A lone tryptophan stands out among the many glutamates and arginines of a largely helical site on the target, a DinB-like domain-containing protein from Chloroflexia.

Target sequence: MTNLDAALAALAATRAELLALVGGLDEAALDRKGTLGAWSVKNALAHLAAWEEWVAGVLPERIASGATPADFRERAANEDRFNALEVAEREELTPDEQIMELERIRAELLRYLGTLPPDDLARRKPWPEWDGTVPEYLLAALDEHEREHLDALRAALQSLNTTDGGLTA

Starting minibinder, 83 residues: PREVLKKPRPRKLKIIVPASPAAEKLAKEFSALAKSIFGDNLSYKLYRDGDELVIDIKAKISADEFKFLRKLKDAFRSAVYKQ

Structure prediction before any mutation:
Amino acid sequence: MTNLDAALAALAATRAELLALVGGLDEAALDRKGTLGAWSVKNALAHLAAWEEWVAGVLPERIASGATPADFRERAANEDRFNALEVAEREELTPDEQIMELERIRAELLRYLGTLPPDDLARRKPWPEWDGTVPEYLLAALDEHEREHLDALRAALQSLNTTDGGLTA
Amino acid sequence: PREVLKKPRPRKLKIIVPASPAAEKLAKEFSALAKSIFGDNLSYKLYRDGDELVIDIKAKISADEFKFLRKLKDAFRSAVYKQ
Repeated sequence: MTNLDAALAALAATRAELLALVGGLDEAALDRKGTLGAWSVKNALAHLAAWEEWVAGVLPERIASGATPADFRERAANEDRFNALEVAEREELTPDEQIMELERIRAELLRYLGTLPPDDLARRKPWPEWDGTVPEYLLAALDEHEREHLDALRAALQSLNTTDGGLTA
Repeated sequence: PREVLKKPRPRKLKIIVPASPAAEKLAKEFSALAKSIFGDNLSYKLYRDGDELVIDIKAKISADEFKFLRKLKDAFRSAVYKQ
């Protein structure tokens, strides 16, 4: 099993847990603001989709030229603002549309990764903001990030079940 | 499932970048391009708010079309920050 295969297996396992967790919720529960801080479950999915879309979108140029994404510094300095804008951009998506977009972004990323030569995947990429291989970057940028939100969502939903007399299936 | 992504729905997109003469030129070009692609299904307002340039977009477009519009926004933002 290659390092890429291991990274993709981790991403797939985390995504499967996420989809199982949210798949048990109806549309009202998915749309309920306040579930995770100020966010609904759908907002959290929107955030995950926006982040993965950005990572996947900049990855080809970063691999080809080593260039830092032009907006990287602004995003890093203003994380909360960018997260809020990206969630707001997707507020008009239905929960089904948001889930399908998340899956489509992953499918496009996997297609692109399948085009990369094995030697290039093994090579360390000394990008100014991160140093490692492409599989290591996917684990750090995508899998760890998604796992953090998955764990937060699971805890938040578990808390609602223990304190909520009004949430019904 | 693909039919869900093709149904036109109201969408809002607010784009904020640092204001500059170069950013204003790029914003006008982006807004005109978006309007050319989506026609009557898209409207926008371009204005300055302090040191920032804002594009407020309203559109009635599918989820697929909206994803494409967001990709155009990412290219515009990248062009501004390369200045």

All structures and binding changes here come from computation, not from experiments. Each trial makes substitutions in the binder and is compared with the parent sequence, the best design up to that point.

Q: Is tyrosine 81 to tryptophan, in the binder's second helix, predicted to gain or lose affinity?

A: It is predicted to lose affinity. Tyrosine rests against target Ala70, Asp71 and Glu74. Tryptophan hydrogen-bonds to Glu74 but leaves Asp71, so the larger ring may fit less well.

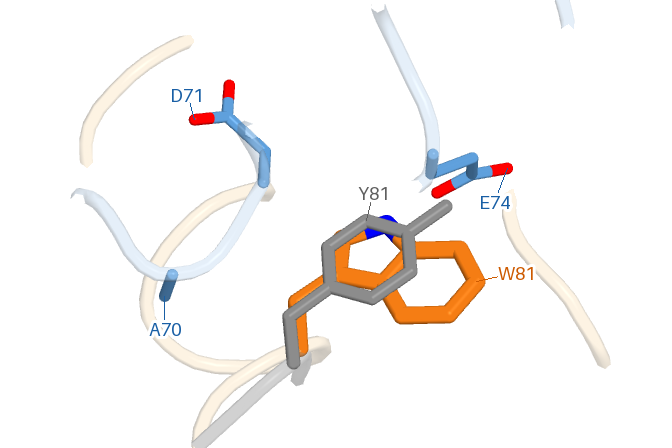
Tyrosine 81 to tryptophan near target Ala70, Asp71 and Glu74, with the old side chain gray, the new one orange and target residues blue. Dashes in these pictures mark polar contacts in a single prediction; the discussion ignores those that don't recur across predictions.

Q: Is phenylalanine 66 to valine, in the same helix, a predicted improvement?

A: No, a predicted step backward. The ring lies against target Glu89, which the short valine may be unable to reach. The variant's modelled placement is too uncertain to confirm this.

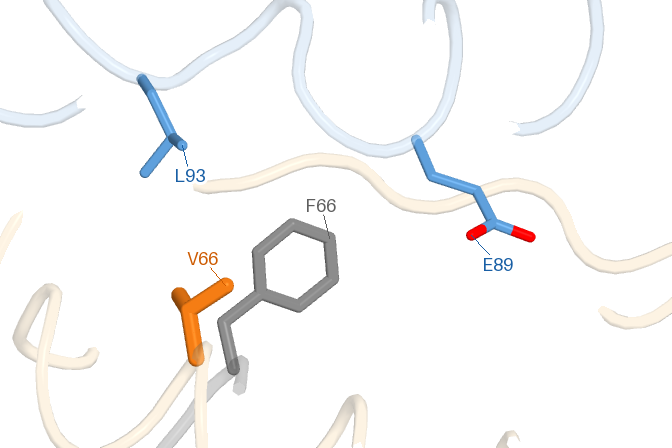
Phenylalanine 66 to valine near target Glu89 and Leu93.

Q: Do valine 4 to glutamate, alanine 34 to leucine and tyrosine 81 to arginine together raise, lower or preserve binding?

A: They lower predicted binding. In the binder's N-terminal loop, Val4 touches target Glu97 and Met100, whereas glutamate only grazes the like-charged Glu97. Position 34, in the first helix, has no lasting target contact either way. Binder Arg81 forms a salt bridge with target Glu74. This trial alone cannot assign the loss.

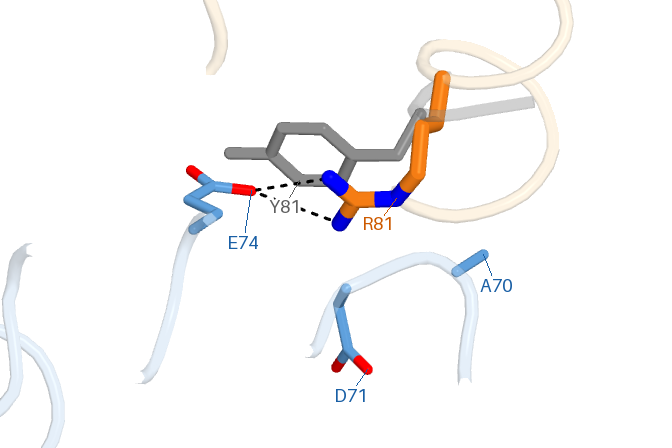
Tyrosine 81 to arginine near target Ala70, Asp71 and Glu74.

Q: Is tyrosine 81 to arginine alone expected to enhance or reduce affinity?

A: It is expected to do neither, so the parent sequence stays. Arginine only brushes the target residues that tyrosine covers, though its charge may suit their acidity. The previous loss therefore probably involves the other substitutions.

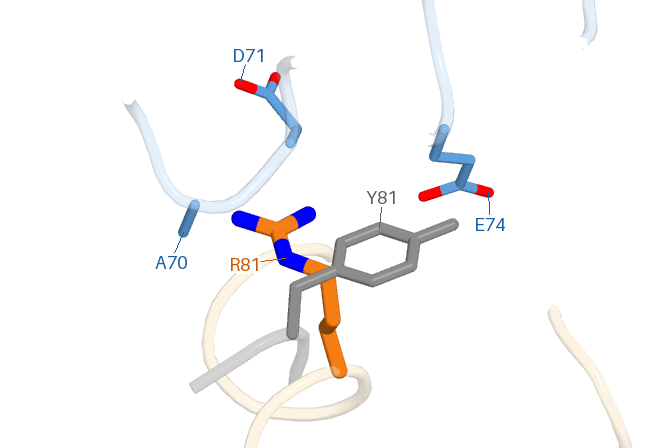
Tyrosine 81 to arginine beside target Ala70, Asp71 and Glu74.

Q: Does arginine 77 to tryptophan, in the second helix, make a better or worse binder?

A: A worse one, by prediction. Both side chains meet target Phe82, but the salt bridge from binder Lys71 to target Glu108 disappears, and binder Val4 leaves target Met100. The bulky ring may disturb the fit.

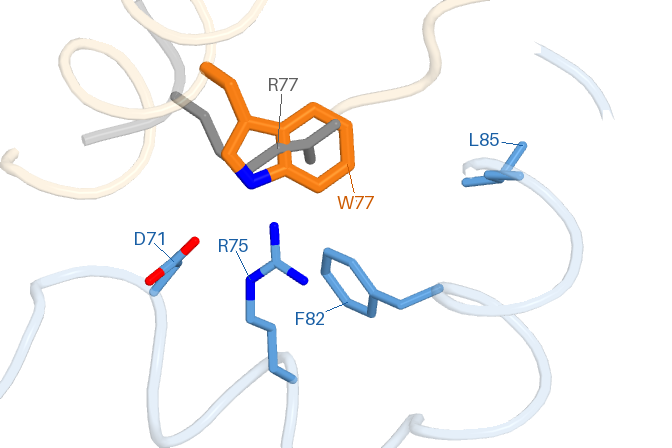
Arginine 77 to tryptophan near target Asp71, Arg75, Phe82 and Leu85.

Q: Does arginine 77 to phenylalanine gain or lose affinity?

A: It loses predicted affinity. Contact with target Phe82 persists, so the contacts do not explain the drop. Simply pairing aromatic rings seems insufficient here.

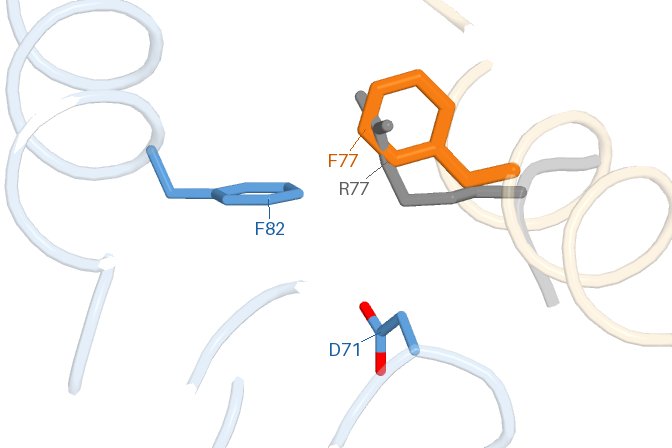
Arginine 77 to phenylalanine near target Asp71 and Phe82.

Q: Is aspartate 74 to phenylalanine, in the second helix, a predicted improvement?

A: Yes, a predicted improvement, and it becomes the parent sequence. Aspartate has no lasting contact, while phenylalanine settles onto target Gly57 and Val58. Glycine leaves room for a ring and valine offers a nonpolar surface. Removing a negative charge facing an acidic site may also help.

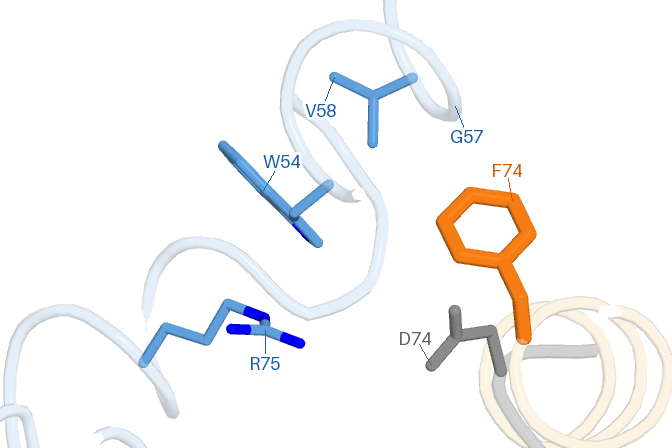
Aspartate 74 to phenylalanine near target Trp54, Gly57 and Val58.

Q: Does arginine 70 to glutamine, in the same helix, raise, lower or preserve binding?

A: It lowers predicted binding. Arginine forms salt bridges with target Glu53 and Glu101, despite lying beside target Arg90. Neutral glutamine instead hydrogen-bonds to target Arg104, and the binder shifts position. The bridges probably anchor it.

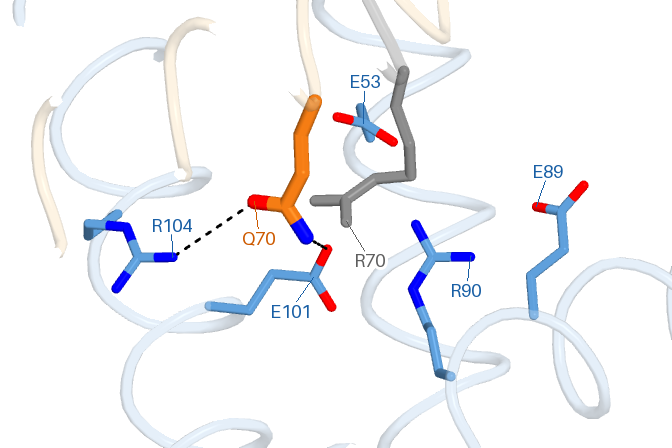
Arginine 70 to glutamine near target Glu53, Arg90, Glu101 and Arg104.

Q: Are proline 1 to serine, phenylalanine 74 to leucine and lysine 82 to leucine together expected to enhance or reduce affinity?

A: They are expected to reduce it. Either first residue merely skims target Met100. Binder Leu74 keeps target Gly57 but loses Val58. At the second helix's end, Leu82 trades a salt bridge with target Glu61 for contact with target Ala70. Either loss could matter.

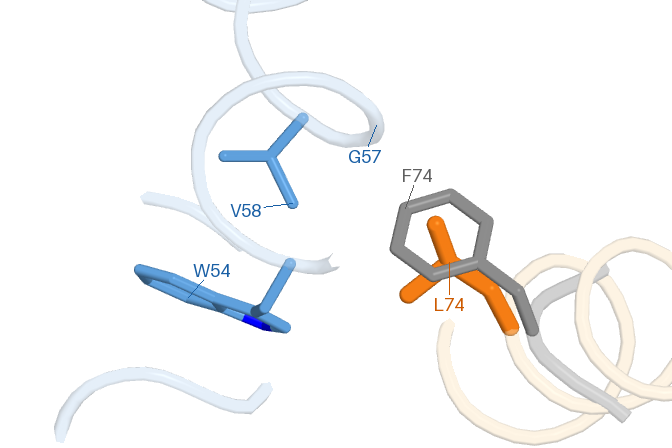
Phenylalanine 74 to leucine near target Trp54, Gly57 and Val58.

Q: Does lysine 67 to tyrosine, in the second helix, make a better or worse binder?

A: A better one, by prediction, and it is carried forward. Lysine forms a salt bridge with target Glu108. Tyrosine holds that partner through a hydrogen bond and also lies against target Arg104 and Ile105. It probably helps by covering more surface while keeping a polar link.

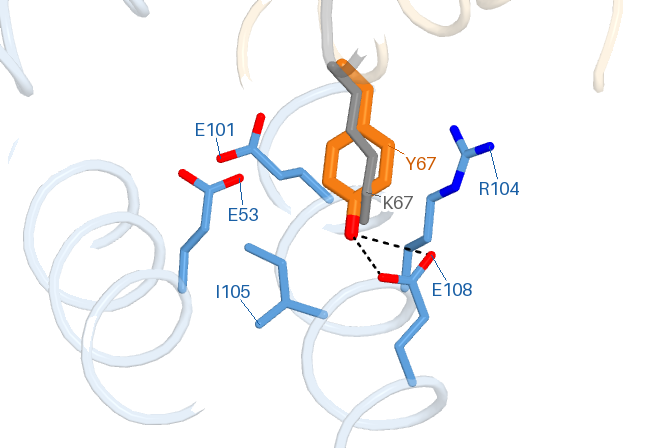
Lysine 67 to tyrosine near target Arg104, Ile105 and Glu108.

Q: Does serine 78 to glutamine, further along that helix, gain or lose affinity?

A: It gains predicted affinity and joins the parent sequence. Serine scarcely reaches target Glu61. The longer glutamine hydrogen-bonds to Asp71 in a target loop, suggesting that reach matters here.

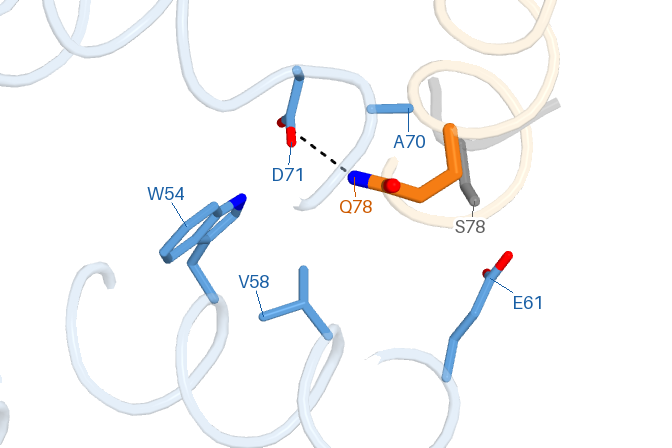
Serine 78 to glutamine near target Glu61, Ala70 and Asp71.

Q: Are proline 8 to valine, serine 43 to threonine and arginine 77 to tyrosine together a predicted improvement?

A: Yes, a predicted improvement, and all three are kept. Positions 8, in the loop, and 43, in the second strand, have no lasting target contact before or after. Tyrosine meets target Phe82, as arginine does. Elsewhere, binder Val4 gains target Asp96 and Glu97, and binder Arg9 gains target Thr94. No substitution can take sole credit, especially as other rings at 77 fare worse in an earlier parent sequence.

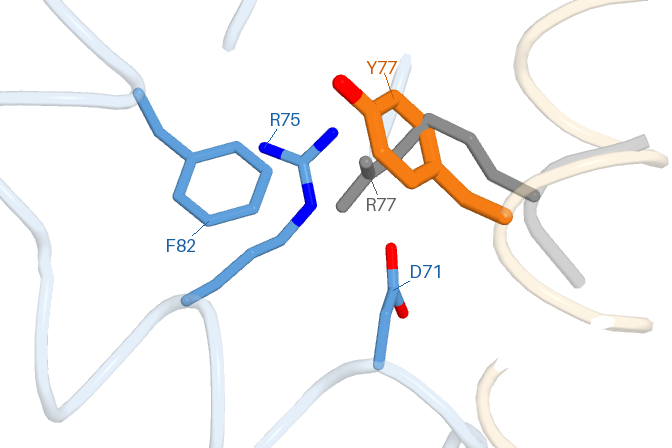
Arginine 77 to tyrosine near target Asp71, Arg75 and Phe82.

Q: Does arginine 2 to glutamine, in the N-terminal loop, raise, lower or preserve binding?

A: It preserves predicted binding and is not adopted. Both side chains only graze target Met100, so this position probably contributes little.

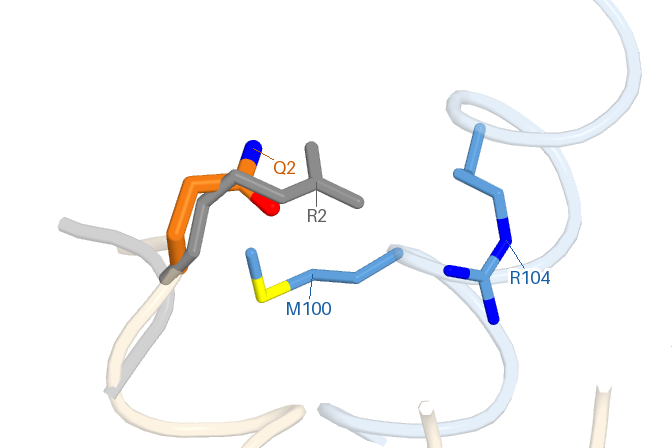
Arginine 2 to glutamine near target Met100 and Arg104.

Q: Are lysine 7 to alanine, tyrosine 67 to lysine and phenylalanine 74 to proline together expected to enhance or reduce affinity?

A: They are expected to reduce it greatly. Loop position 7 hardly touches target Glu97 either way. Binder Lys67 restores the salt bridge to target Glu108, but gives up the ring's contacts with target Glu53, Arg104 and Ile105 and puts its charge near Arg104. Proline leaves target Trp54, Gly57 and Val58 and may distort the helix. Losing both rings is the likely cause, in unknown shares.

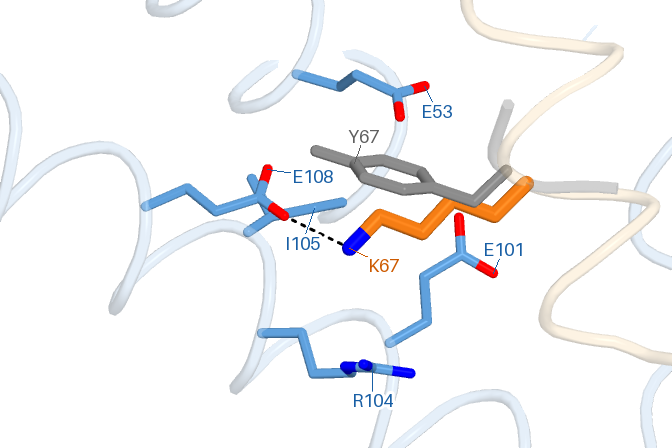
Tyrosine 67 to lysine near target Glu53, Arg104, Ile105 and Glu108.

Q: Does phenylalanine 66 to tyrosine make a better or worse binder?

A: A worse one, by prediction. Phenylalanine now lies against target Glu89 and Leu93. Tyrosine adds a hydrogen bond to the Glu89 backbone but loses Leu93. Taken with the valine result, this suggests that the position needs a large, nonpolar side chain.

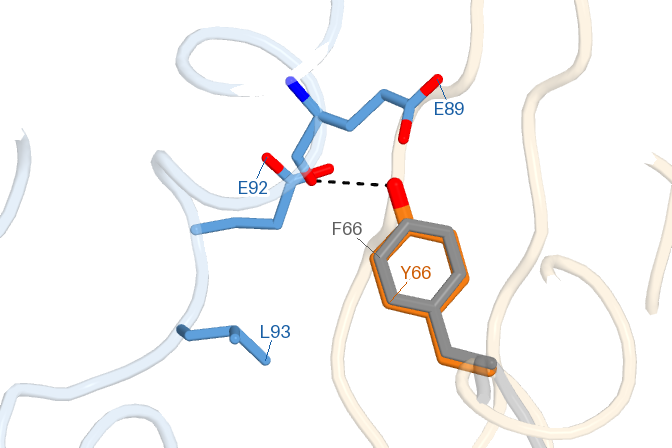
Phenylalanine 66 to tyrosine near target Glu89, Glu92 and Leu93.

Q: Does tyrosine 81 to glutamate gain or lose affinity?

A: It suffers a large predicted loss. Glutamate stays against target Ala70 and Asp71 but leaves target Glu74, and binder Gln78 loses its hydrogen bond to Asp71. Repulsion from this acidic patch is plausible, since arginine is tolerated here.

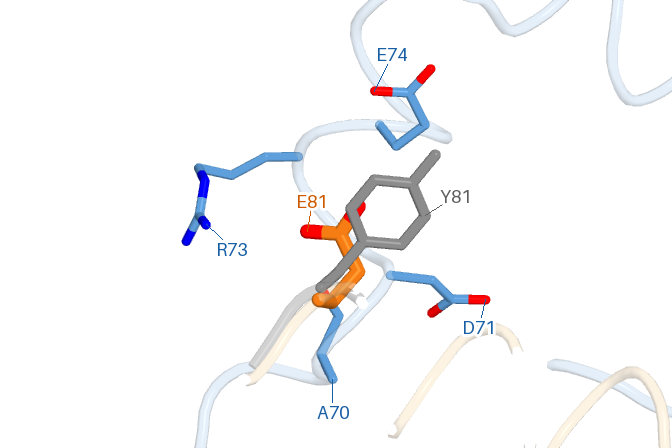
Tyrosine 81 to glutamate near target Ala70, Asp71 and Glu74.

Q: Is leucine 5 to isoleucine, in the N-terminal loop, a predicted improvement?

A: No, a predicted step backward. Both touch target Met100, but binder Val4 loses target Asp96 and binder Tyr67 loses target Glu53. Branching nearer the backbone may reposition the loop, though the contacts give no firm explanation.

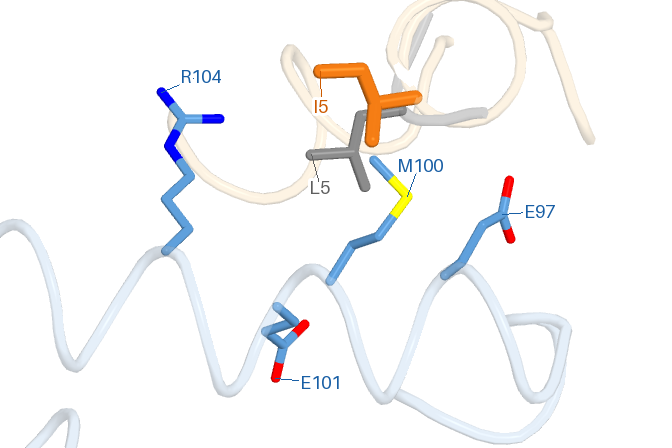
Leucine 5 to isoleucine near target Glu97 and Met100.

Q: Does phenylalanine 74 to methionine raise, lower or preserve binding?

A: It preserves predicted binding, so phenylalanine stays. Methionine keeps target Trp54 and Gly57 and exchanges Val58 for Glu53. A long, flexible nonpolar chain can apparently stand in for the ring.

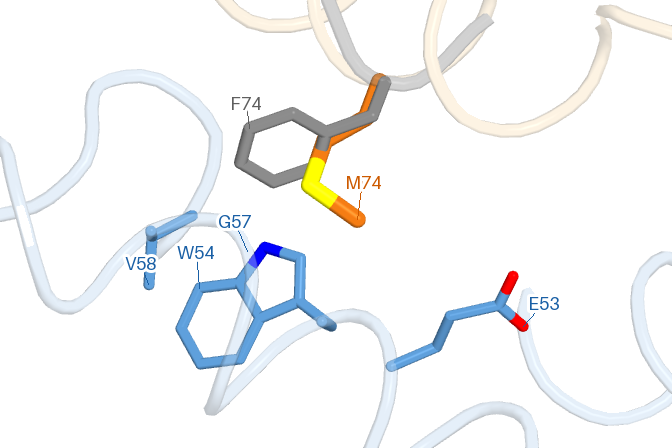
Phenylalanine 74 to methionine near target Glu53, Trp54, Gly57 and Val58.

The best design overall carries proline 8 to valine, serine 43 to threonine, lysine 67 to tyrosine, aspartate 74 to phenylalanine, arginine 77 to tyrosine and serine 78 to glutamine. It is predicted to bind far better than the starting design, and its interface is modelled with confidence.

Final sequence: PREVLKKVRPRKLKIIVPASPAAEKLAKEFSALAKSIFGDNLTYKLYRDGDELVIDIKAKISADEFYFLRKLKFAFYQAVYKQ

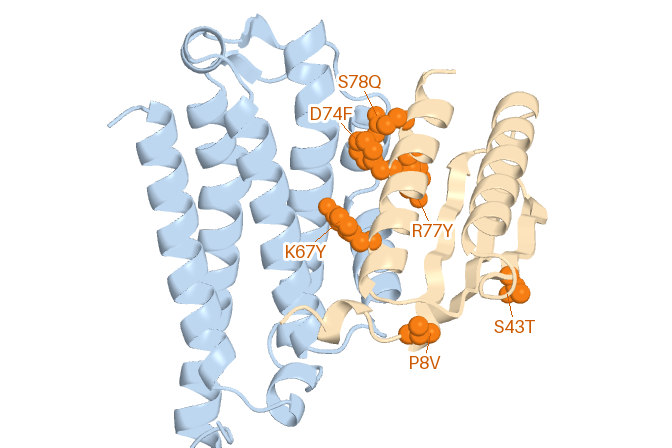
The final complex, with the target pale blue, the binder pale orange and side chains that differ from the start as orange spheres.

The predictions favor an interface carried by the binder's second helix, mixing large side chains with polar links to an acidic surface. They favor phenylalanine at 66 against target Glu89 and Leu93, tyrosine at 67 across target Arg104, Ile105 and Glu108, and arginine at 70 bridging target Glu53 and Glu101. Position 74 suits phenylalanine or methionine over target Trp54 and Gly57. Glutamine at 78 and tyrosine at 81 engage the target loop around Ala70 and Asp71, and arginine is tolerated at 81. Binder Val4 and Leu5 cover target Met100, while Tyr77 is supported only in combination.

The predictions argue against acidic residues at binder positions 74 and especially 81, glutamine at 70, valine or tyrosine at 66, and isoleucine at 5. Added bulk alone is not rewarded: tryptophan at 77 or 81 and phenylalanine at 77 all lower predicted binding.